The binder, an antibody Fv, covered a helical surface on a four helix bundle protein from Idiomarina. The site joined a rather acidic stretch near the N-terminus to one rich in lysine and arginine near the C-terminus. All structures here were modeled, so every effect on binding is a prediction rather than a measurement.

Target: MNYEKLWVWQQSTDLAIEIMELFKRFNHQPFYNQVSRCAISIPSNIAEGVTRDSQKDKRRMLIYAIGSAAELQTQIMLAQKMQWLSEKQAKDLLHRSKRIYVGLNRLKKRME

Starting design: VH: QVQLVQSGAEVKKPGSSVKVSCKASGYNFVRHPTNWVRQAPGQGLEYLGIINPRYDYTNYNEKFKGRVTITADKSTSTAYMELSSLRSEDTAVYYCARDPGTPVKDDDYSDVWGQGTMVTVSS VL: DVVMTQSPLSLPVTLGQPASISCRSSQSSEDPDYFIDIYWFQQRPGQSPRRLIYQDSNRDSGVPDRFSGSGSGTDFTLKISRVEAEDVGVYYCMQEYMDSYTFGQGTKLEIK

Here is the predicted structure of the unmutated complex.
Amino acid sequence: MNYEKLWVWQQSTDLAIEIMELFKRFNHQPFYNQVSRCAISIPSNIAEGVTRDSQKDKRRMLIYAIGSAAELQTQIMLAQKMQWLSEKQAKDLLHRSKRIYVGLNRLKKRME
Amino acid sequence: QVQLVQSGAEVKKPGSSVKVSCKASGYNFVRHPTNWVRQAPGQGLEYLGIINPRYDYTNYNEKFKGRVTITADKSTSTAYMELSSLRSEDTAVYYCARDPGTPVKDDDYSDVWGQGTMVTVSS
Amino acid sequence: DVVMTQSPLSLPVTLGQPASISCRSSQSSEDPDYFIDIYWFQQRPGQSPRRLIYQDSNRDSGVPDRFSGSGSGTDFTLKISRVEAEDVGVYYCMQEYMDSYTFGQGTKLEIK
């Protein structure tokens, strides 16, 4: 419940929704499945981390979310290189994923 | 037409509170956070805070935390900023501004500002 | 706390000549723990502010291409390639970090 107040959860949730909407009619089903799962996993891992008992376990879930953010960045770059995204779309999505990545790292550091 | 319309000017006594409204029209209010900014006469811009109505999320400038409350009414597409324990230093024009959309999904991703609300705190 | 320092504070410019406004952040955009964005605003006399540049170098819709933003690390610049009479006003830089915003002091641009 209180994870809904976290900036990184809100931003990653919005990004996941936009990724799914952007690719919902995409013909390449394996890519759509991978990018959607990756995008969803970021807010999912944040939410799971809040339910953990120890700071060490919370930190581990944030590490998973960080990994998913880096994977998503790669998938966006692949879509850009395949010309499935415009330059503006790719730039916006990459910028937003980097903001989330940095925010997750700062939140993780608070769990030392 | 995309616009933000603010409530009218107010004259307040020190120690009282003021609540400024900001009504949005022509766009999806819930999808765009609203910022609040003020400008004292002859001075620069000063950030107060932001509301994201989708998540009922607010973030305030630490200088005003405890005195400022930002809220939104989704059914009327209206944001509100309330500043309590007013001082003469709070005399300023108060602006609301829409955080813009994204180039991914929105044609209209420019910012939009309200016309400003003059609040005068007289001793 | 973040401090944004603009220079110069007053900028008289000859019509048709270039203008340059600097903004320095107390936080670096190259620090991996801090991902910051710089925005530039114009406030014409008697008007509400208007955003010109978002996320360091992107022009808003309808902003003339004579306006450009650049910079990295702690130092950022707004350039106007050819100043026009309508450019008179006060220019503000602003730093954004995780929905926390800080304005510079402003630079008043005047025609000589």

Binder residues are marked HC (heavy chain) or LC (light chain) and numbered sequentially along each chain; unmarked residues are the target's.

## Variant 1

HC Y57L and HC K105Y replaced a tyrosine lying against Q10 and a lysine salt-bridged to E21. Predicted binding was worse than that of the starting design, which remained the running best. The leucine still met Q10, and the new tyrosine rested on E18 and E21, but the bridge was gone and HC Y55 lost its hold on Q10. Either loss could have mattered.

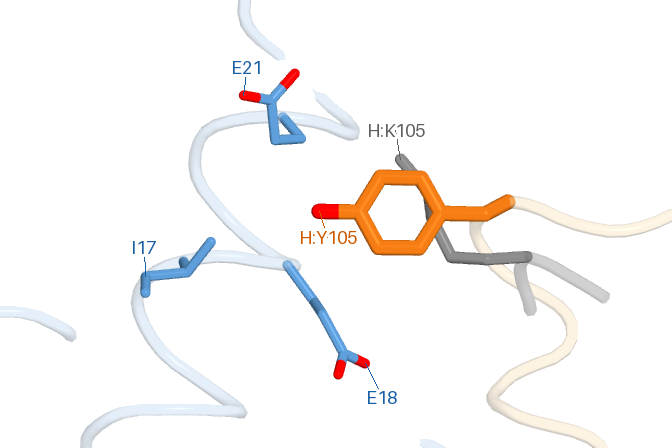
HC K105Y beside I17, E18 and E21, with the old side chain gray, the new one orange and target residues blue. Here and below, any dashes link polar atoms that lie close in one sampled model; a bond that most other predictions lack is treated as absent in the text.

## Variant 2

HC Y55N changed a tyrosine that lay against W9, Q10 and D14, hydrogen-bonding to D14 and the Q10 backbone. LC F35H changed a ring nestled among H95, K98, R99 and V102. The predicted effect was strongly detrimental. The binder could not be placed reliably, suggesting that at least one ring was an anchor.

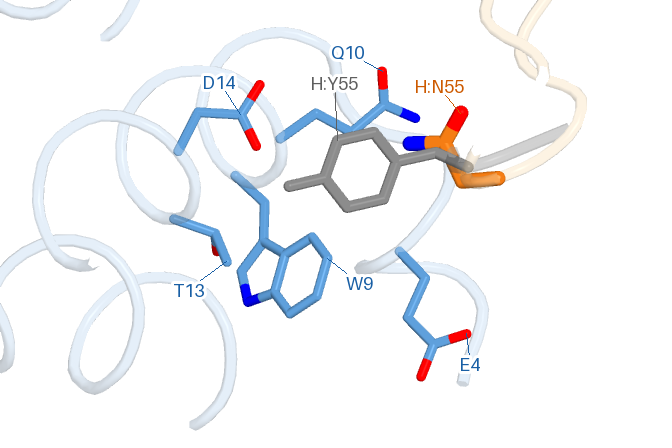
HC Y55N near W9, Q10 and D14, with the variant laid onto the earlier pose.

## Variant 3

HC P103S and LC M98E altered residues touching D92 and W7, respectively. The predicted advantage went to the variant, which became the running best. The serine only grazed E18, while the glutamate kept the W7 contact and added a salt bridge to R106. That charge pair plausibly helped, though removing proline may also have relaxed the loop.

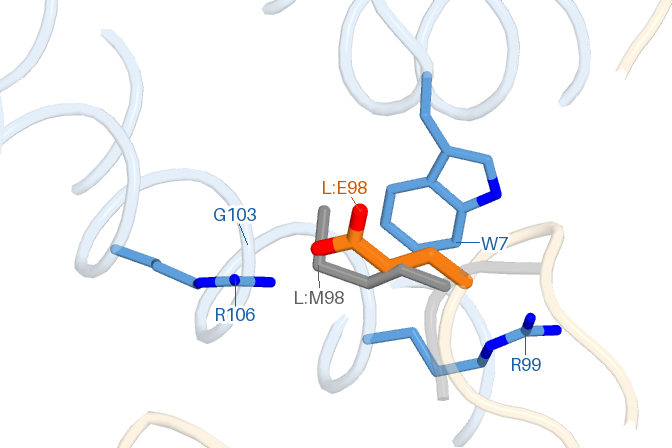
LC M98E beside W7 and R106.

## Variant 4

HC R54I removed the arginine paired with D14, and LC E98M reverted the glutamate touching W7 and R106. Computed binding was worse than that of the running best. Isoleucine found no lasting partner, and methionine kept only W7. Giving up both salt bridges probably hurt, though their shares could not be separated.

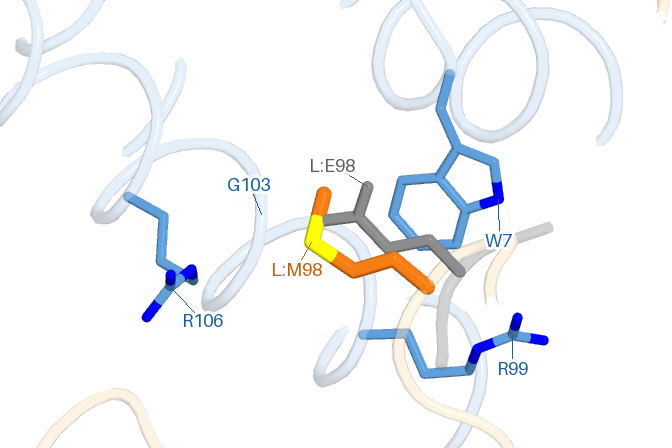
LC E98M beside W7 and R106.

## Variant 5

LC F35Q replaced the ring against H95, K98, R99 and V102, and LC E98W the glutamate bridging to R106. The modeled effect on binding was severely detrimental. No dependable pose emerged. Glutamine may have lacked the ring's nonpolar surface, and tryptophan may have been too bulky beside W7.

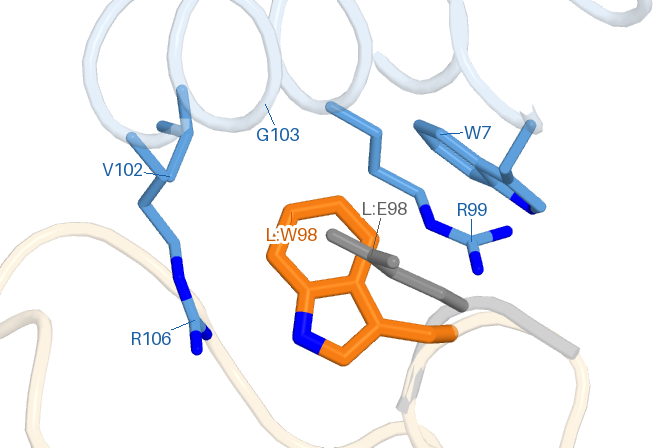
LC E98W among W7, R99, V102 and R106.

## Variant 6

LC D37R reversed the charge of an aspartate that hydrogen-bonded to H95 and paired with R99; LC Q55N shortened a side chain resting on H95. The prediction favored the running best by a wide margin. The variant's placement was uncertain, but repulsion between the new arginine and R99 was a plausible cause.

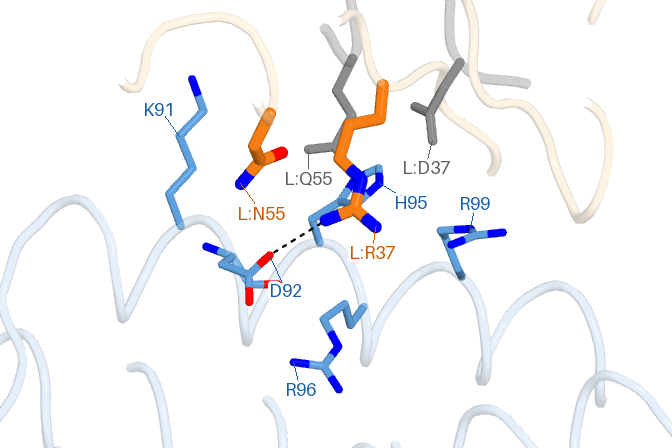
LC D37R and LC Q55N around H95 and R99.

## Variant 7

LC D37E lengthened that same partner of H95 and R99, while LC Y54I replaced a framework tyrosine that brushed K88. Predicted binding was far worse than that of the running best. There was no trustworthy pose to inspect. Since the charge was kept, either side-chain length mattered or the tyrosine supported the neighboring loops.

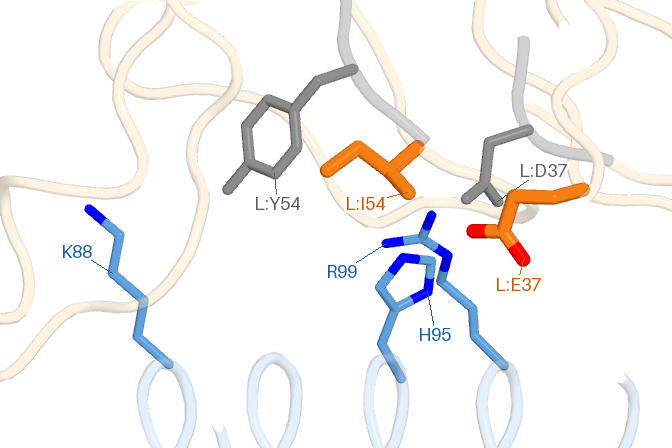
LC D37E and LC Y54I with K88, H95 and R99.

## Variant 8

HC K105F replaced a lysine that by now simply leaned on E21, and LC E96Q neutralized a glutamate bridged to R99. The predicted effect was favorable, and both changes were carried forward. Phenylalanine spread across E18, E21 and L22, while glutamine hardly reached R99. HC T102 gained a hydrogen bond to D92, and the HC V104 backbone bonded to E18 and D92. Better seating of this loop, CDR-H3, may have outweighed the lost bridge.

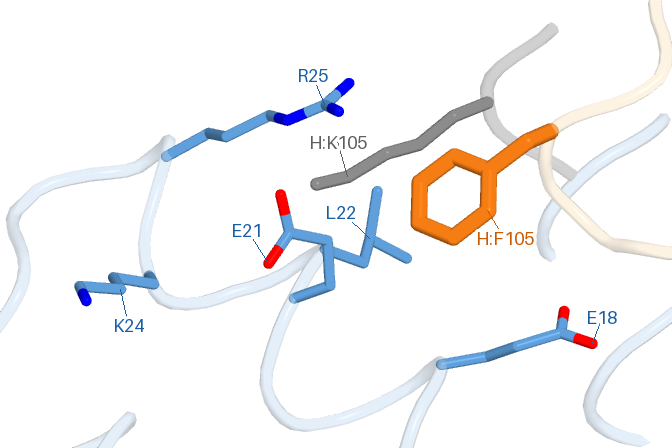
HC K105F beside E18, E21 and L22.

## Variant 9

HC T102V changed the threonine hydrogen-bonded to D92, and LC Q96D the glutamine skimming R99. The computed advantage lay with the running best. Aspartate restored a bridge to R99 and valine still touched D92, but D92 lost its hydrogen bonds to both the threonine and the HC V104 backbone. Those bonds seemed worth more than the bridge.

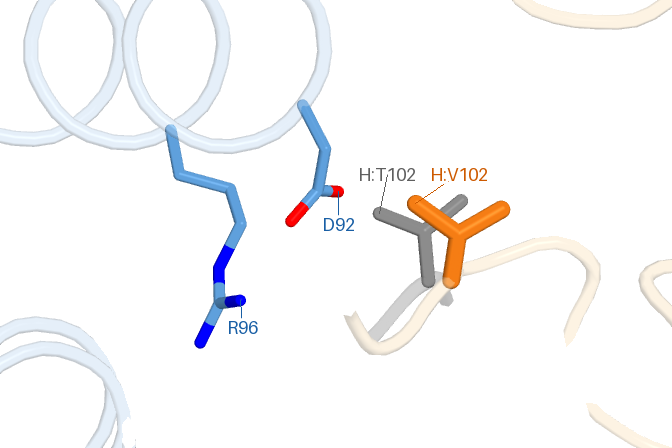
HC T102V near D92 and R96.

## Variant 10

HC S103F replaced a serine now hydrogen-bonded to E18, and HC F105E the ring covering E18, E21 and L22. Predicted binding was on par with that of the running best, which was kept. The new phenylalanine just brushed E18, and the glutamate made no persistent contact. The contacts did not explain why these losses were tolerated.

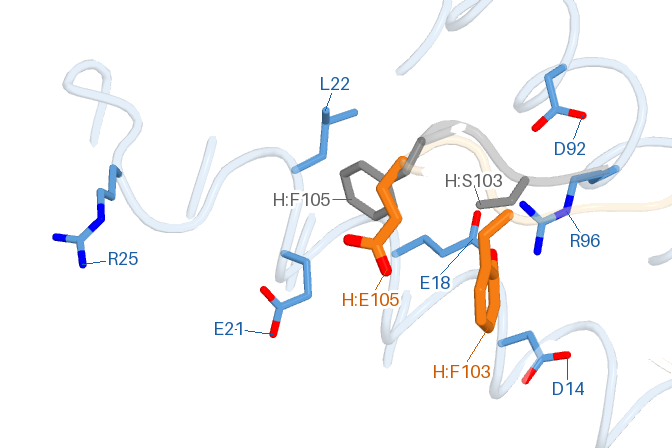
HC S103F and HC F105E near E18, E21 and L22.

## Variant 11

LC N58P removed an asparagine hydrogen-bonded to K91, and LC Q96D again replaced the glutamine near R99. The expected effect on binding was highly detrimental. The R99 bridge returned, but proline scarcely met K91, and CDR-H3 lost hydrogen bonds to E18 and D92. Proline may have distorted its loop, though the aspartate, shared with variant 9, was also suspect.

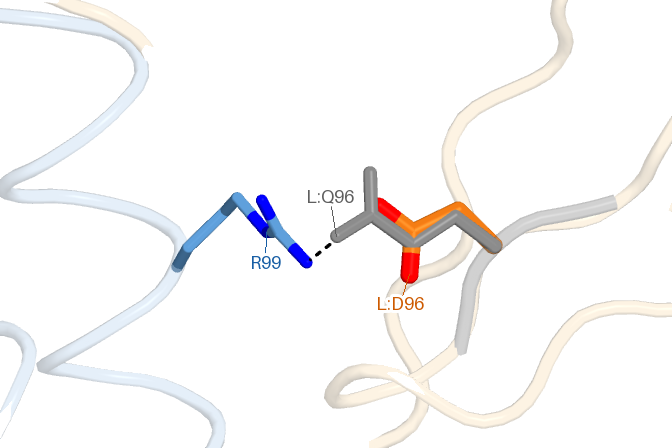
LC Q96D beside R99.

## Variant 12

HC V104S changed a valine fitted against E18, Q89 and L93, and LC E98G deleted the side chain touching W7 and R106. The running best held a large predicted advantage. Both new residues made only glancing contacts, and the CDR-H3 hydrogen bonds rearranged. The new bonds apparently could not make up for the lost packing and salt bridge.

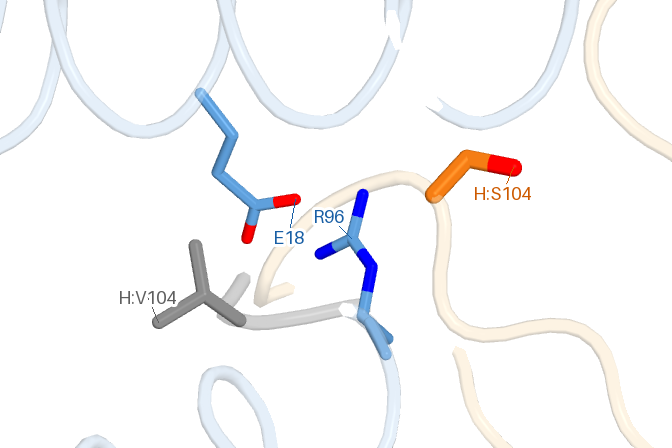
HC V104S near E18 and R96, with the old binder laid onto the new pose.

## Variant 13

HC R54K exchanged the arginine paired with D14, and LC Y97R a tyrosine that lay against R106 and hydrogen-bonded to it. Modeled binding about matched that of the running best, so neither change was kept. Lysine preserved the D14 bridge, while the new arginine had no stable partner, suggesting that the tyrosine's contacts were dispensable.

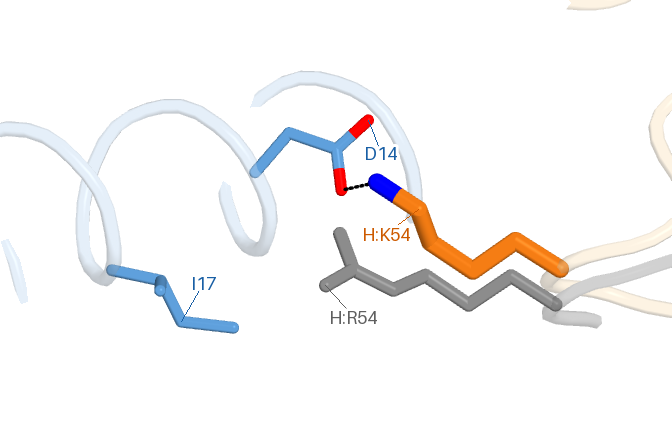
HC R54K beside D14 and I17.

## Variant 14

LC Y34V replaced a tyrosine at the edge of V102, and LC Y97V the one bonded to R106. The predicted effect was favorable, making this the running best. LC V34 lightly touched V102 and R106, and LC V97 only skimmed R106. These contacts did not account for the gain, although smaller side chains may have eased crowding.

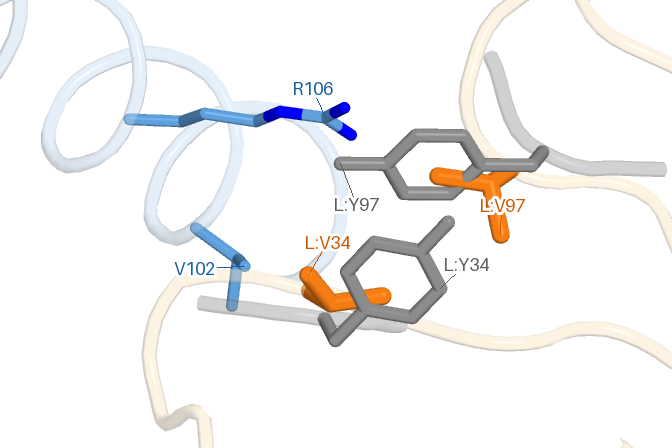
LC Y97V and LC Y34V near V102 and R106.

## What this target wants

Variant 14 was the best overall, with a confidently modeled interface and far better predicted binding than the start. It carried HC P103S and HC K105F, together with LC Y34V, LC E96Q, LC Y97V and LC M98E.

Final design: VH: QVQLVQSGAEVKKPGSSVKVSCKASGYNFVRHPTNWVRQAPGQGLEYLGIINPRYDYTNYNEKFKGRVTITADKSTSTAYMELSSLRSEDTAVYYCARDPGTSVFDDDYSDVWGQGTMVTVSS VL: DVVMTQSPLSLPVTLGQPASISCRSSQSSEDPDVFIDIYWFQQRPGQSPRRLIYQDSNRDSGVPDRFSGSGSGTDFTLKISRVEAEDVGVYYCMQQVEDSYTFGQGTKLEIK

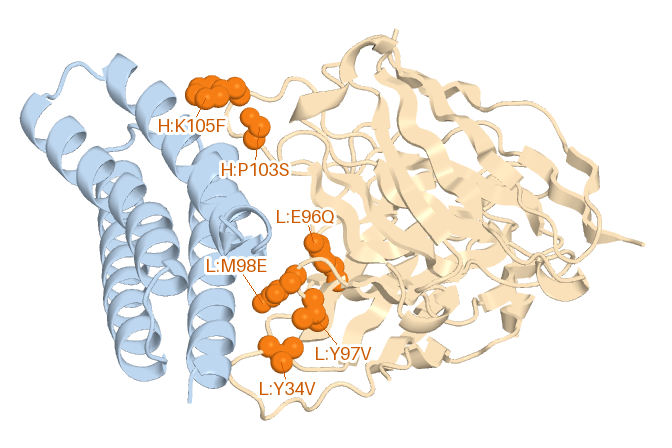
The final complex, with the target pale blue, the binder pale orange and side chains differing from the start as orange spheres.

Changes always came in pairs, so individual roles remain inferences. The predictions favored an aromatic ring on each stretch of the site: HC Y55 against W9, Q10 and D14, and LC F35 against H95, K98, R99 and V102. In CDR-H3, they favored nonpolar HC V104 by L93 and a hydroxyl at HC 102 for D92. Phenylalanine suited HC 105 but did not appear essential.

Among polar contacts, they favored a positive charge at HC 54 for D14, aspartate at LC 37 for H95 and R99, glutamine at LC 55 for H95, and asparagine at LC 58 for K91. Glutamate was preferred at LC 98 beside W7, although its R106 bridge was absent from the final model. Neutral glutamine served at LC 96, and valines sufficed at LC 34 and LC 97. The predictions went against variants that put polar residues in place of the anchoring rings or HC V104, arginine at LC 37, proline at LC 58, or aspartate at LC 96.